The target is protease inhibitor Inh, from Rhizobium sp. NFR03.

Target sequence: MERAFFLPLLFLAIGFASPPVQAAEQGEQFIGHWQQIRSNAGKCDRCSLVIARGGSGLTIGANNGWSASAYHVEAGRPVHGYGFWSKSSNSLSDTRFQASFSMIDDRLHMEMNGIDRDGKSRSIRAIYERR

Starting binder sequence: MKKLQQKITSLEDVEKLYEKLKKENEELAKQLAKEVAKILEKYGLKDVKIYAFIDDVDPNDPDYAIVFLLIQHKGKGEWLAFLYKDGKLRQLNP

Predicted complex (target, then binder):
Amino acid sequence: MERAFFLPLLFLAIGFASPPVQAAEQGEQFIGHWQQIRSNAGKCDRCSLVIARGGSGLTIGANNGWSASAYHVEAGRPVHGYGFWSKSSNSLSDTRFQASFSMIDDRLHMEMNGIDRDGKSRSIRAIYERR
Amino acid sequence: MKKLQQKITSLEDVEKLYEKLKKENEELAKQLAKEVAKILEKYGLKDVKIYAFIDDVDPNDPDYAIVFLLIQHKGKGEWLAFLYKDGKLRQLNP
């Protein structure tokens, strides 16, 4: 694969007082398929999630019954979102939550803080690795 | 960095939100309290619950935070998202 001689020309062609020109690249490090390796709610070897672009930000779908809409508004900061557990979920059914996702040592760290249907707080923390 | 949560059903709870958040970021606390109070007044302080989730609040990084409000009224829920950046709280669109 040949080095693009265009890289030097790109440097020369630029006034890079660009805006956060990385807006199109925001969240790219989070996109993909992620396998849970640790959770304070009990280990789940089959739990996974998919993060993809959608809407004005990111979408997150988990195979264990939750989904979220999320924002990555600034590089180097967590992804932040909100979502819900589907009604078919067991004890977490209808729980609505806020969640954040951080990249630490190439692993995805989730913190989910929810309000269940009785108004009680619930907190889940999990770590995922890229599949 | 800190995560703060507050359930709000009255103007007294707005004051609790303000006092809790002021310790971390007073300008954010002022602007968020105003937004939450406006929402309560929109519903006439009747049958509305607001859960505030404030994330990434840090007195050493006072120009950034993320806020989510879950507004529950008569069995229906709605999310609002806000970015606090450079002294201004503004709503994010989905």
């Amino acid at each position: 694969m040949e080095r693009a001689f265009f890289l030097p020309l790109l440097f020369l062609a630029i006034g890079f007082a660009s805006p956060p020109v990385q807006a199109a690249e925001q969240g790219e490090q989070f996109i993909g398929h992620w396998q849970q390796i640790r959770s304070n709610a009990g280990k789940c070897d089959r739990c996974s999630l998919v993060i993809a672009r959608g809407g004005s930000g990111l979408t997150i779908g988990a195979n264990n019954g939750w989904s979220a809409s999320a924002y990555h508004v600034e590089a180097g900061r967590p992804v932040h979102g909100y979502g819900f557990w589907s009604k078919s979920s067991n004890s977490l059914s209808d729980t609505r939550f806020q969640a954040s996702f951080s990249m630490i040592d190439d692993r995805l760290h989730m913190e989910m803080n929810g309000i269940d249907r009785d108004g009680k707080s619930r907190s889940i923390r999990a770590i995922y690795e890229r599949r | 960095m800190k995560k703060l949560q507050q359930k709000i059903t009255s103007l007294e709870d707005v004051e609790k939100l303000y006092e809790k958040l002021k310790k971390e970021n007073e300008e954010l606390a002022k602007q968020l309290a105003k937004e939450v109070a406006k929402i309560l007044e929109k519903y006439g302080l009747k049958d509305v619950k607001i859960y505030a989730f404030i994330d990434d609040v840090d007195p050493n990084d006072p120009d950034y935070a993320i806020v989510f409000l879950l507004i529950q009224h008569k069995g229906k829920g709605e999310w609002l998202a806000f970015l606090y950046k450079d002294g201004k709280l503004r709503q994010l669109n989905p």

Every structure and binding effect described here was computed, not measured.

## Candidate 1: P94K

Scoring of P94K against the target placed it above the starting design in predicted binding. Pro94, the binder's last residue, had only grazed the target's Ser56, Tyr71 and Tyr82, and the lysine found no lasting partner, so the contacts did not explain the gain. P94K was kept, and this design became the parent, the one on which further mutations were made.

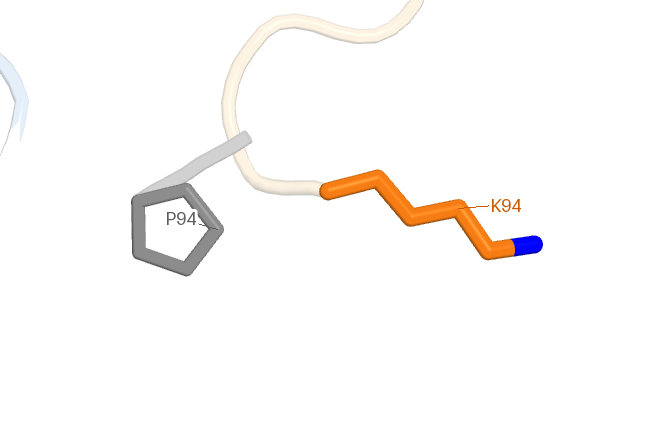
P94K, with the old binder laid onto the new pose and no target residue near enough to draw; close-ups show old side chains in gray, new ones in orange and target residues in blue. Only one of the repeated predictions is pictured each time, with dashes for its possible hydrogen bonds; some don't hold up in repeat predictions, and the text doesn't count them.

## Candidate 2: F53Y+Y64F

With F53Y+Y64F, modelled binding to the target dropped sharply. On the binder's second strand, Phe53 had rested against the target's Gln98 and Asn113, whereas tyrosine kept only Gln98. On the third strand, Tyr64 had met the target's Glu74 and Arg77, and phenylalanine traded Arg77 for Val73. The binder's Asp55 also lost its hydrogen bond to Gln98. One ring had gained a hydroxyl and the other had lost one, and either could have been responsible.

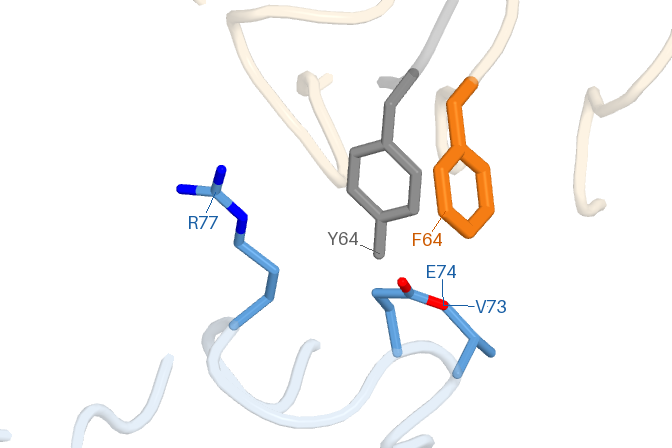
Y64F beside the target's Val73, Glu74 and Arg77.

## Candidate 3: Y51I+F68H

Once Y51I+F68H was introduced, the predicted interaction weakened greatly. In the parent, Tyr51 on the second strand lay against the target's Ile115, while Phe68 on the third sat among the target's Tyr71, His80, Gly81, Tyr82 and Gln98. The variant could not be placed reliably on the target, so its contacts were unknown. A smaller, more polar histidine might have suited that aromatic patch poorly, but the two mutations could not be separated.

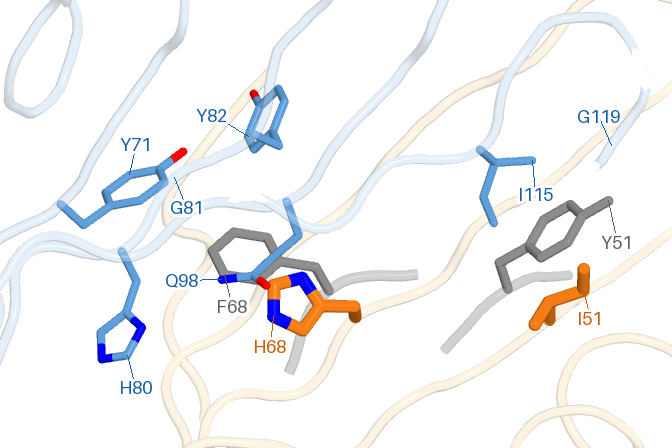
Y51I+F68H laid onto the parent's pose, with target residues including Tyr71, His80, Tyr82, Gln98 and Ile115.

## Candidate 4: F53L

The F53L variant was predicted to bind much worse than the parent. Leucine still reached the target's Gln98 but not Asn113, and the binder's Lys3 lost a hydrogen bond to the target's Ser100. This mutation came alone, which suggested that being hydrophobic was not enough at position 53. A flat ring could probably span the two target side chains in a way that the shorter, branched leucine could not.

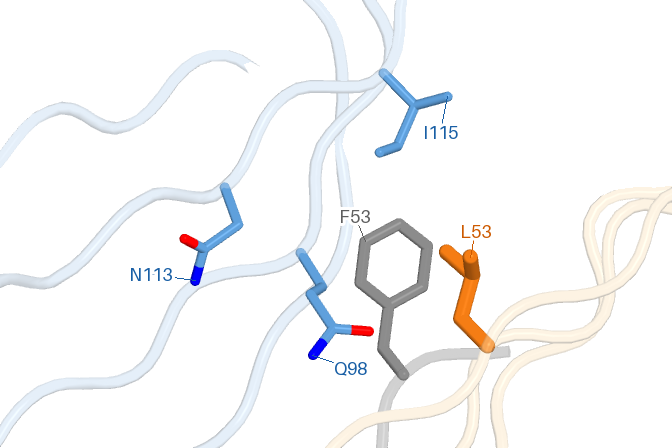
F53L with the target's Gln98, Asn113 and Ile115.

## Candidate 5: Y51L

Against the parent, Y51L came out weaker in the prediction. Leucine preserved the contact that Tyr51 had made with the target's Ile115, but elsewhere the binder's Phe53 lost the target's Asn113, and its Trp79 lost the target's Phe97. The tyrosine ring may therefore have helped seat the binder's sheet as a whole. The parent kept Tyr51.

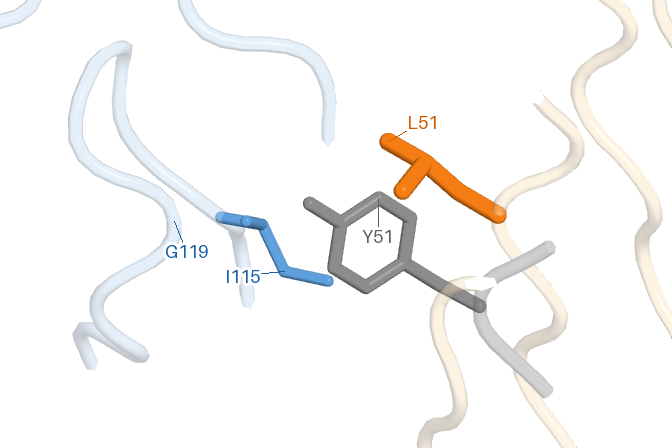
Y51L near the target's Ile115 and Gly119.

## Candidate 6: Q5I+Q72F

Predicted affinity after Q5I+Q72F stood about level with the parent's. The binder's Gln5, on the first strand, had only brushed the target's Asn113, and Gln72, on the third, had done the same with Arg96. Both hydrophobic replacements settled more firmly against those partners. Closer packing at these peripheral sites apparently added little, and neither mutation was kept.

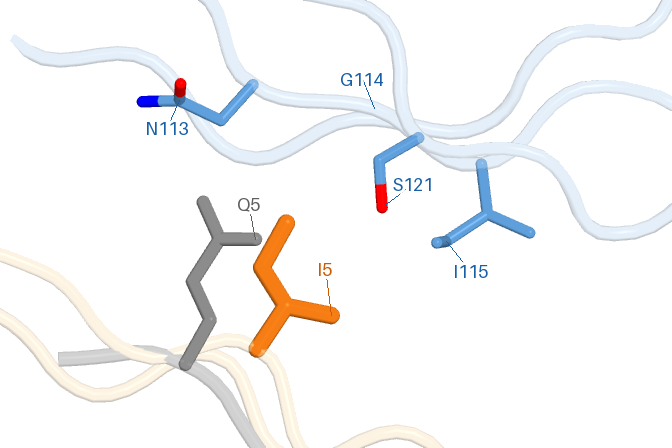
Q5I with the target's Asn113, Gly114, Ile115 and Ser121.

## Candidate 7: K76D

Scoring put K76D roughly even with the parent in predicted binding. Lys76, on the binder's fourth strand, had been in marginal contact with the target's Arg96. Reversing the charge might have offered that arginine a salt bridge, but the short aspartate made no stable contact with the target. The parent was unchanged.

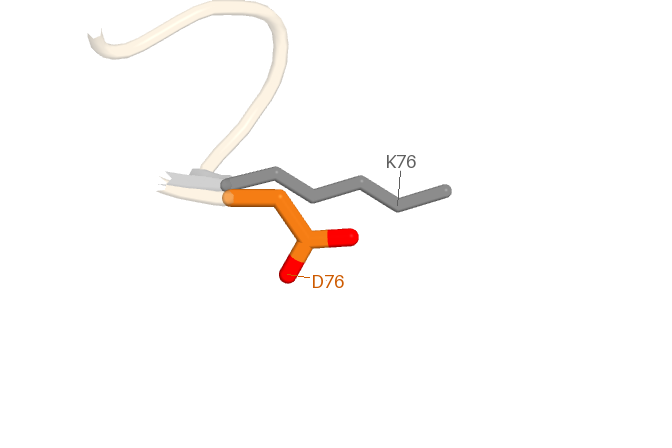
K76D, with no target residue close enough to be drawn.

## Candidate 8: K76Q

With K76Q, binding held about steady, according to the model. The neutral glutamine skimmed the target's Arg96 just as lysine had. Positive, negative and neutral side chains had now fared alike at binder position 76, suggesting that it lay too far out for charge to matter. Lysine stayed.

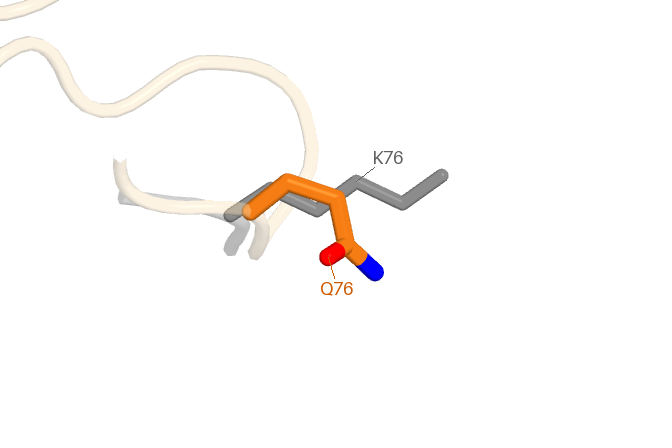
K76Q, with no target residue within drawing distance.

## Candidate 9: F53W+D55V

Once F53W+D55V was introduced, the computed interaction strengthened. Tryptophan retained phenylalanine's contacts with the target's Gln98 and Asn113, extended to Ile115, and formed a hydrogen bond to the backbone of Asn113. Its indole offered both a broader face and an NH donor. Two places along the same binder strand, valine gave up Asp55's hydrogen bonds to the target's His80 and Gln98 but still lay against His80.

The new contacts made tryptophan a plausible source of the gain, although valine, which favors strands and carries no charge to bury, could also have helped. Both mutations were carried into the new parent.

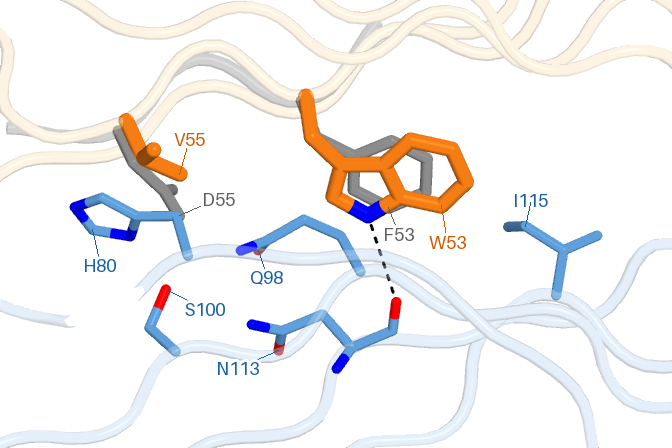
F53W+D55V with the target's His80, Gln98, Ser100, Asn113 and Ile115.

## Candidate 10: K85P

The K85P variant was predicted to bind far worse than the parent. Lys85, on the binder's fourth strand, had formed a salt bridge with the target's Glu74, and with proline there the model found no dependable arrangement of the complex. Proline removed the charge, but it also lacks a backbone NH and tends to disrupt strands, so the loss could not be pinned on the salt bridge alone.

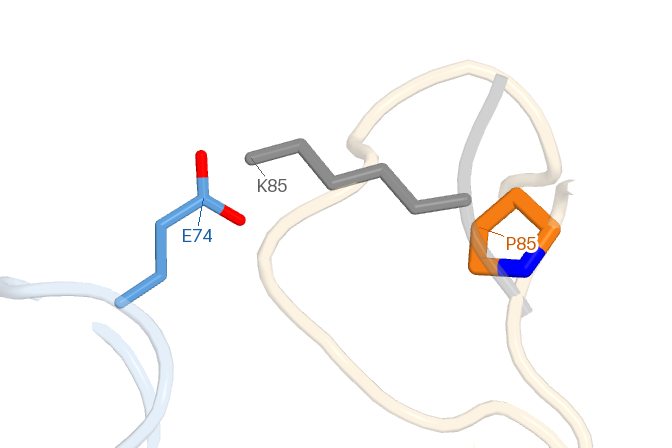
K85P laid onto the parent's pose, beside the target's Glu74.

## Candidate 11: L45M+K94P

Compared with the parent, L45M+K94P was about equivalent in predicted binding. Neither of these binder loop positions held a persistent contact with the target, before or after. Restoring Pro94 at no evident cost suggested that the earlier benefit of lysine depended on context, unless Met45 had compensated. The parent retained Leu45 and Lys94.

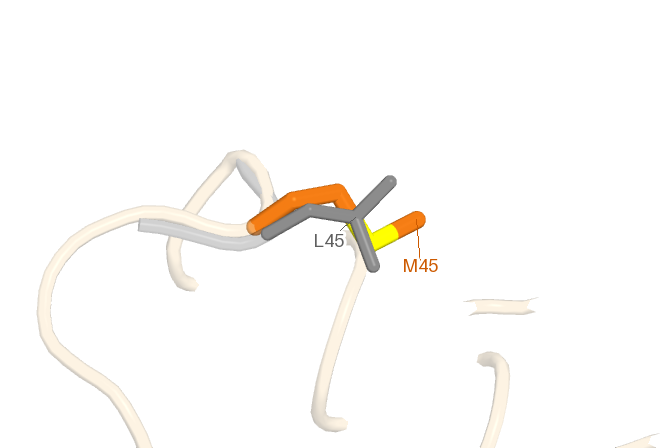
L45M, with no target residue near enough to show.

## Candidate 12: D86N

Computed affinity after D86N remained close to the parent's. Asp86 sat in a binder loop directly after Lys85, but unlike its neighbor it did not engage the target, and neither did asparagine. Its negative charge seemed to matter little, and the mutation was not adopted.

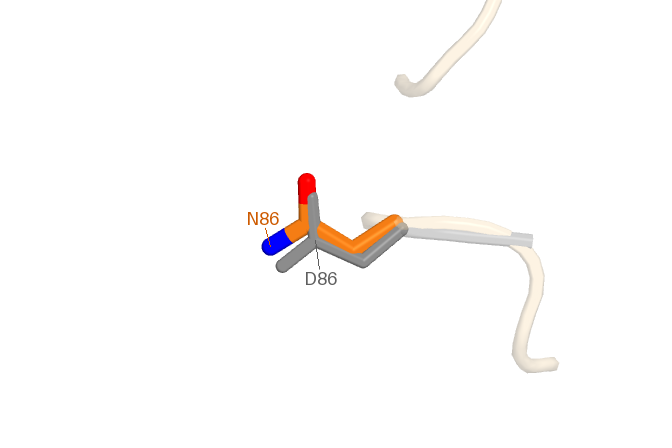
D86N, with no target residue in drawing range.

## Candidate 13: L83H

Scoring of L83H left it about level with the parent in predicted binding. On the binder's fourth strand, histidine took over leucine's contact with the target's Val73. The binder's Leu92 also reached Val73, and its Asp56 gained a salt bridge with the target's Arg77. The site evidently tolerated a more polar ring, but the extra contacts brought no clear benefit, and Leu83 stayed.

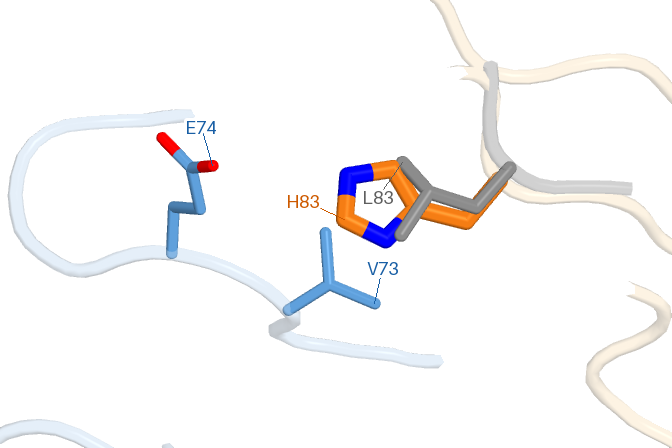
L83H next to the target's Val73 and Glu74.

## Candidate 14: W53L+V55E

With W53L+V55E, modelled binding fell steeply. Leucine lost tryptophan's packing and hydrogen bond at the target's Asn113 and only grazed Gln98 and Ile115. Glutamate leaned on the target's Gln98, where valine had touched His80.

Contacts shifted elsewhere too. The binder's Asp56 and Asp58 replaced Asp61 as salt bridge partners of the target's Arg77, and its Leu70 reached Ile115. Meanwhile, the binder's Lys3 lost its salt bridge to the target's Glu111, and its Tyr64 left Glu74. The result echoed F53L, though glutamate may have shared the blame.

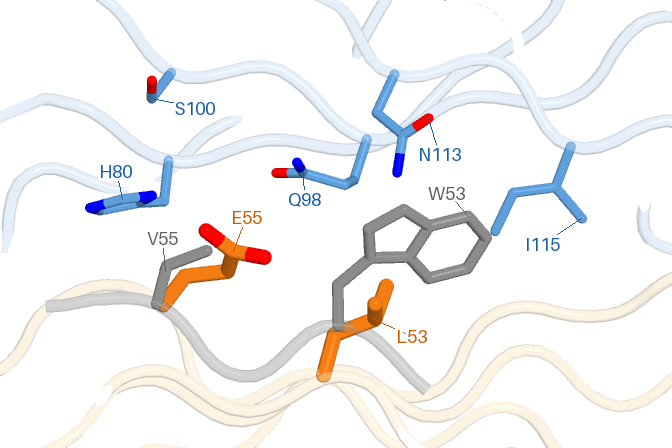
W53L+V55E with the target's His80, Gln98, Ser100, Asn113 and Ile115.

## Candidate 15: Q72W

Once Q72W was introduced, the predicted interaction persisted essentially unaltered. Tryptophan lay against the target's Arg96, which the binder's glutamine had hardly reached. Aromatic rings often pair well with arginine, but the binder's Leu70 and Trp79 already contacted this one, perhaps leaving little to gain. As with phenylalanine earlier, the mutation was not kept.

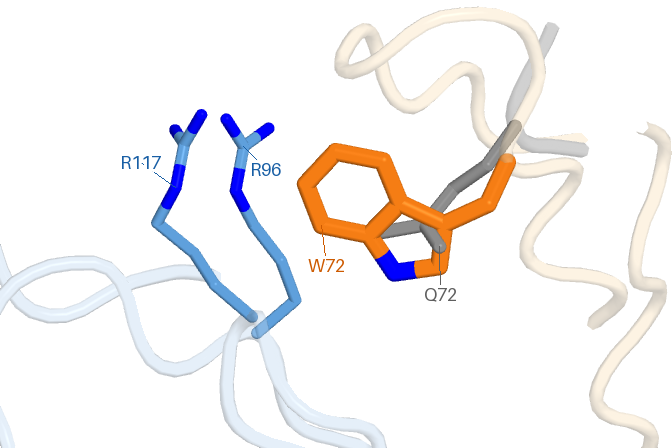
Q72W with the target's Arg96 and Arg117.

## Candidate 16: Q5I+E15K

The Q5I+E15K variant was predicted to bind about as well as the parent. The binder's Gln5 had lightly touched the target's Asn113, Ile115 and Ser121. Isoleucine again settled against Asn113, and the binder's Lys3 gained a hydrogen bond to that residue. Position 15, on the binder's first helix, stayed off the interface with either charge. Neither mutation was carried forward.

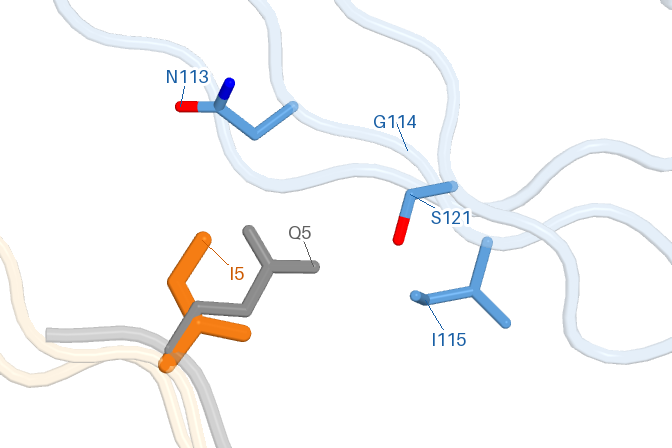
Q5I alongside the target's Asn113, Gly114, Ile115 and Ser121.

## The final design

The best design was candidate 9, which carried F53W+D55V+P94K. It had a confidently modelled interface and was predicted to bind far better than the starting binder.

Final binder sequence: MKKLQQKITSLEDVEKLYEKLKKENEELAKQLAKEVAKILEKYGLKDVKIYAWIVDVDPNDPDYAIVFLLIQHKGKGEWLAFLYKDGKLRQLNK

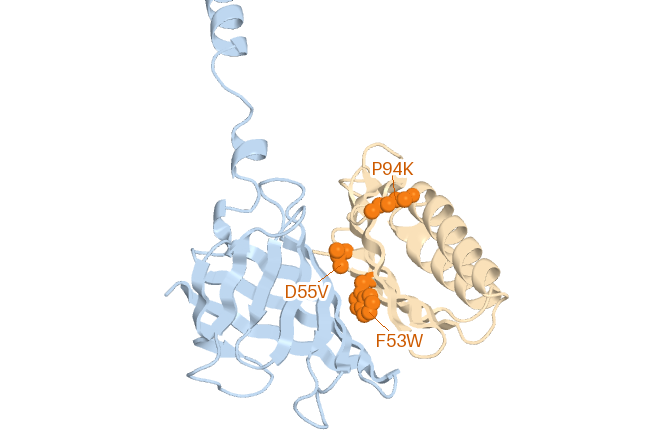
The final complex, with the target in pale blue, the binder in pale orange and the side chains that differ from the start as orange spheres.

## What this target wants

The predictions favored a binder sheet that laid aromatic side chains across the target's strands. The clearest preference was at binder position 53, for a ring that spanned the target's Gln98 and Asn113. The best design had tryptophan there, also reaching Ile115 and the Asn113 backbone, with valine at 55 against His80. Tyr51 was preferred to leucine beside the target's Ile115. The binder's Phe68 occupied the patch around the target's Tyr71, His80 and Tyr82, and its Trp79 covered Tyr82, Arg96 and Phe97, although neither was tested alone.

Around this center, the binder's Tyr64 met the target loop bearing Val73, Glu74 and Arg77. Complementary charges paired the binder's Lys3, Asp61 and Lys85 with the target's Glu111, Arg77 and Glu74, respectively.

The predictions argued against leucine at binder positions 51 or 53 and proline at 85, and against the combinations F53Y+Y64F, Y51I+F68H and W53L+V55E. Extra packing at positions 5 and 72, or altered charge at 15, 76 and 86, made little difference. They favored keeping the central rings well seated over collecting more contacts at the rim.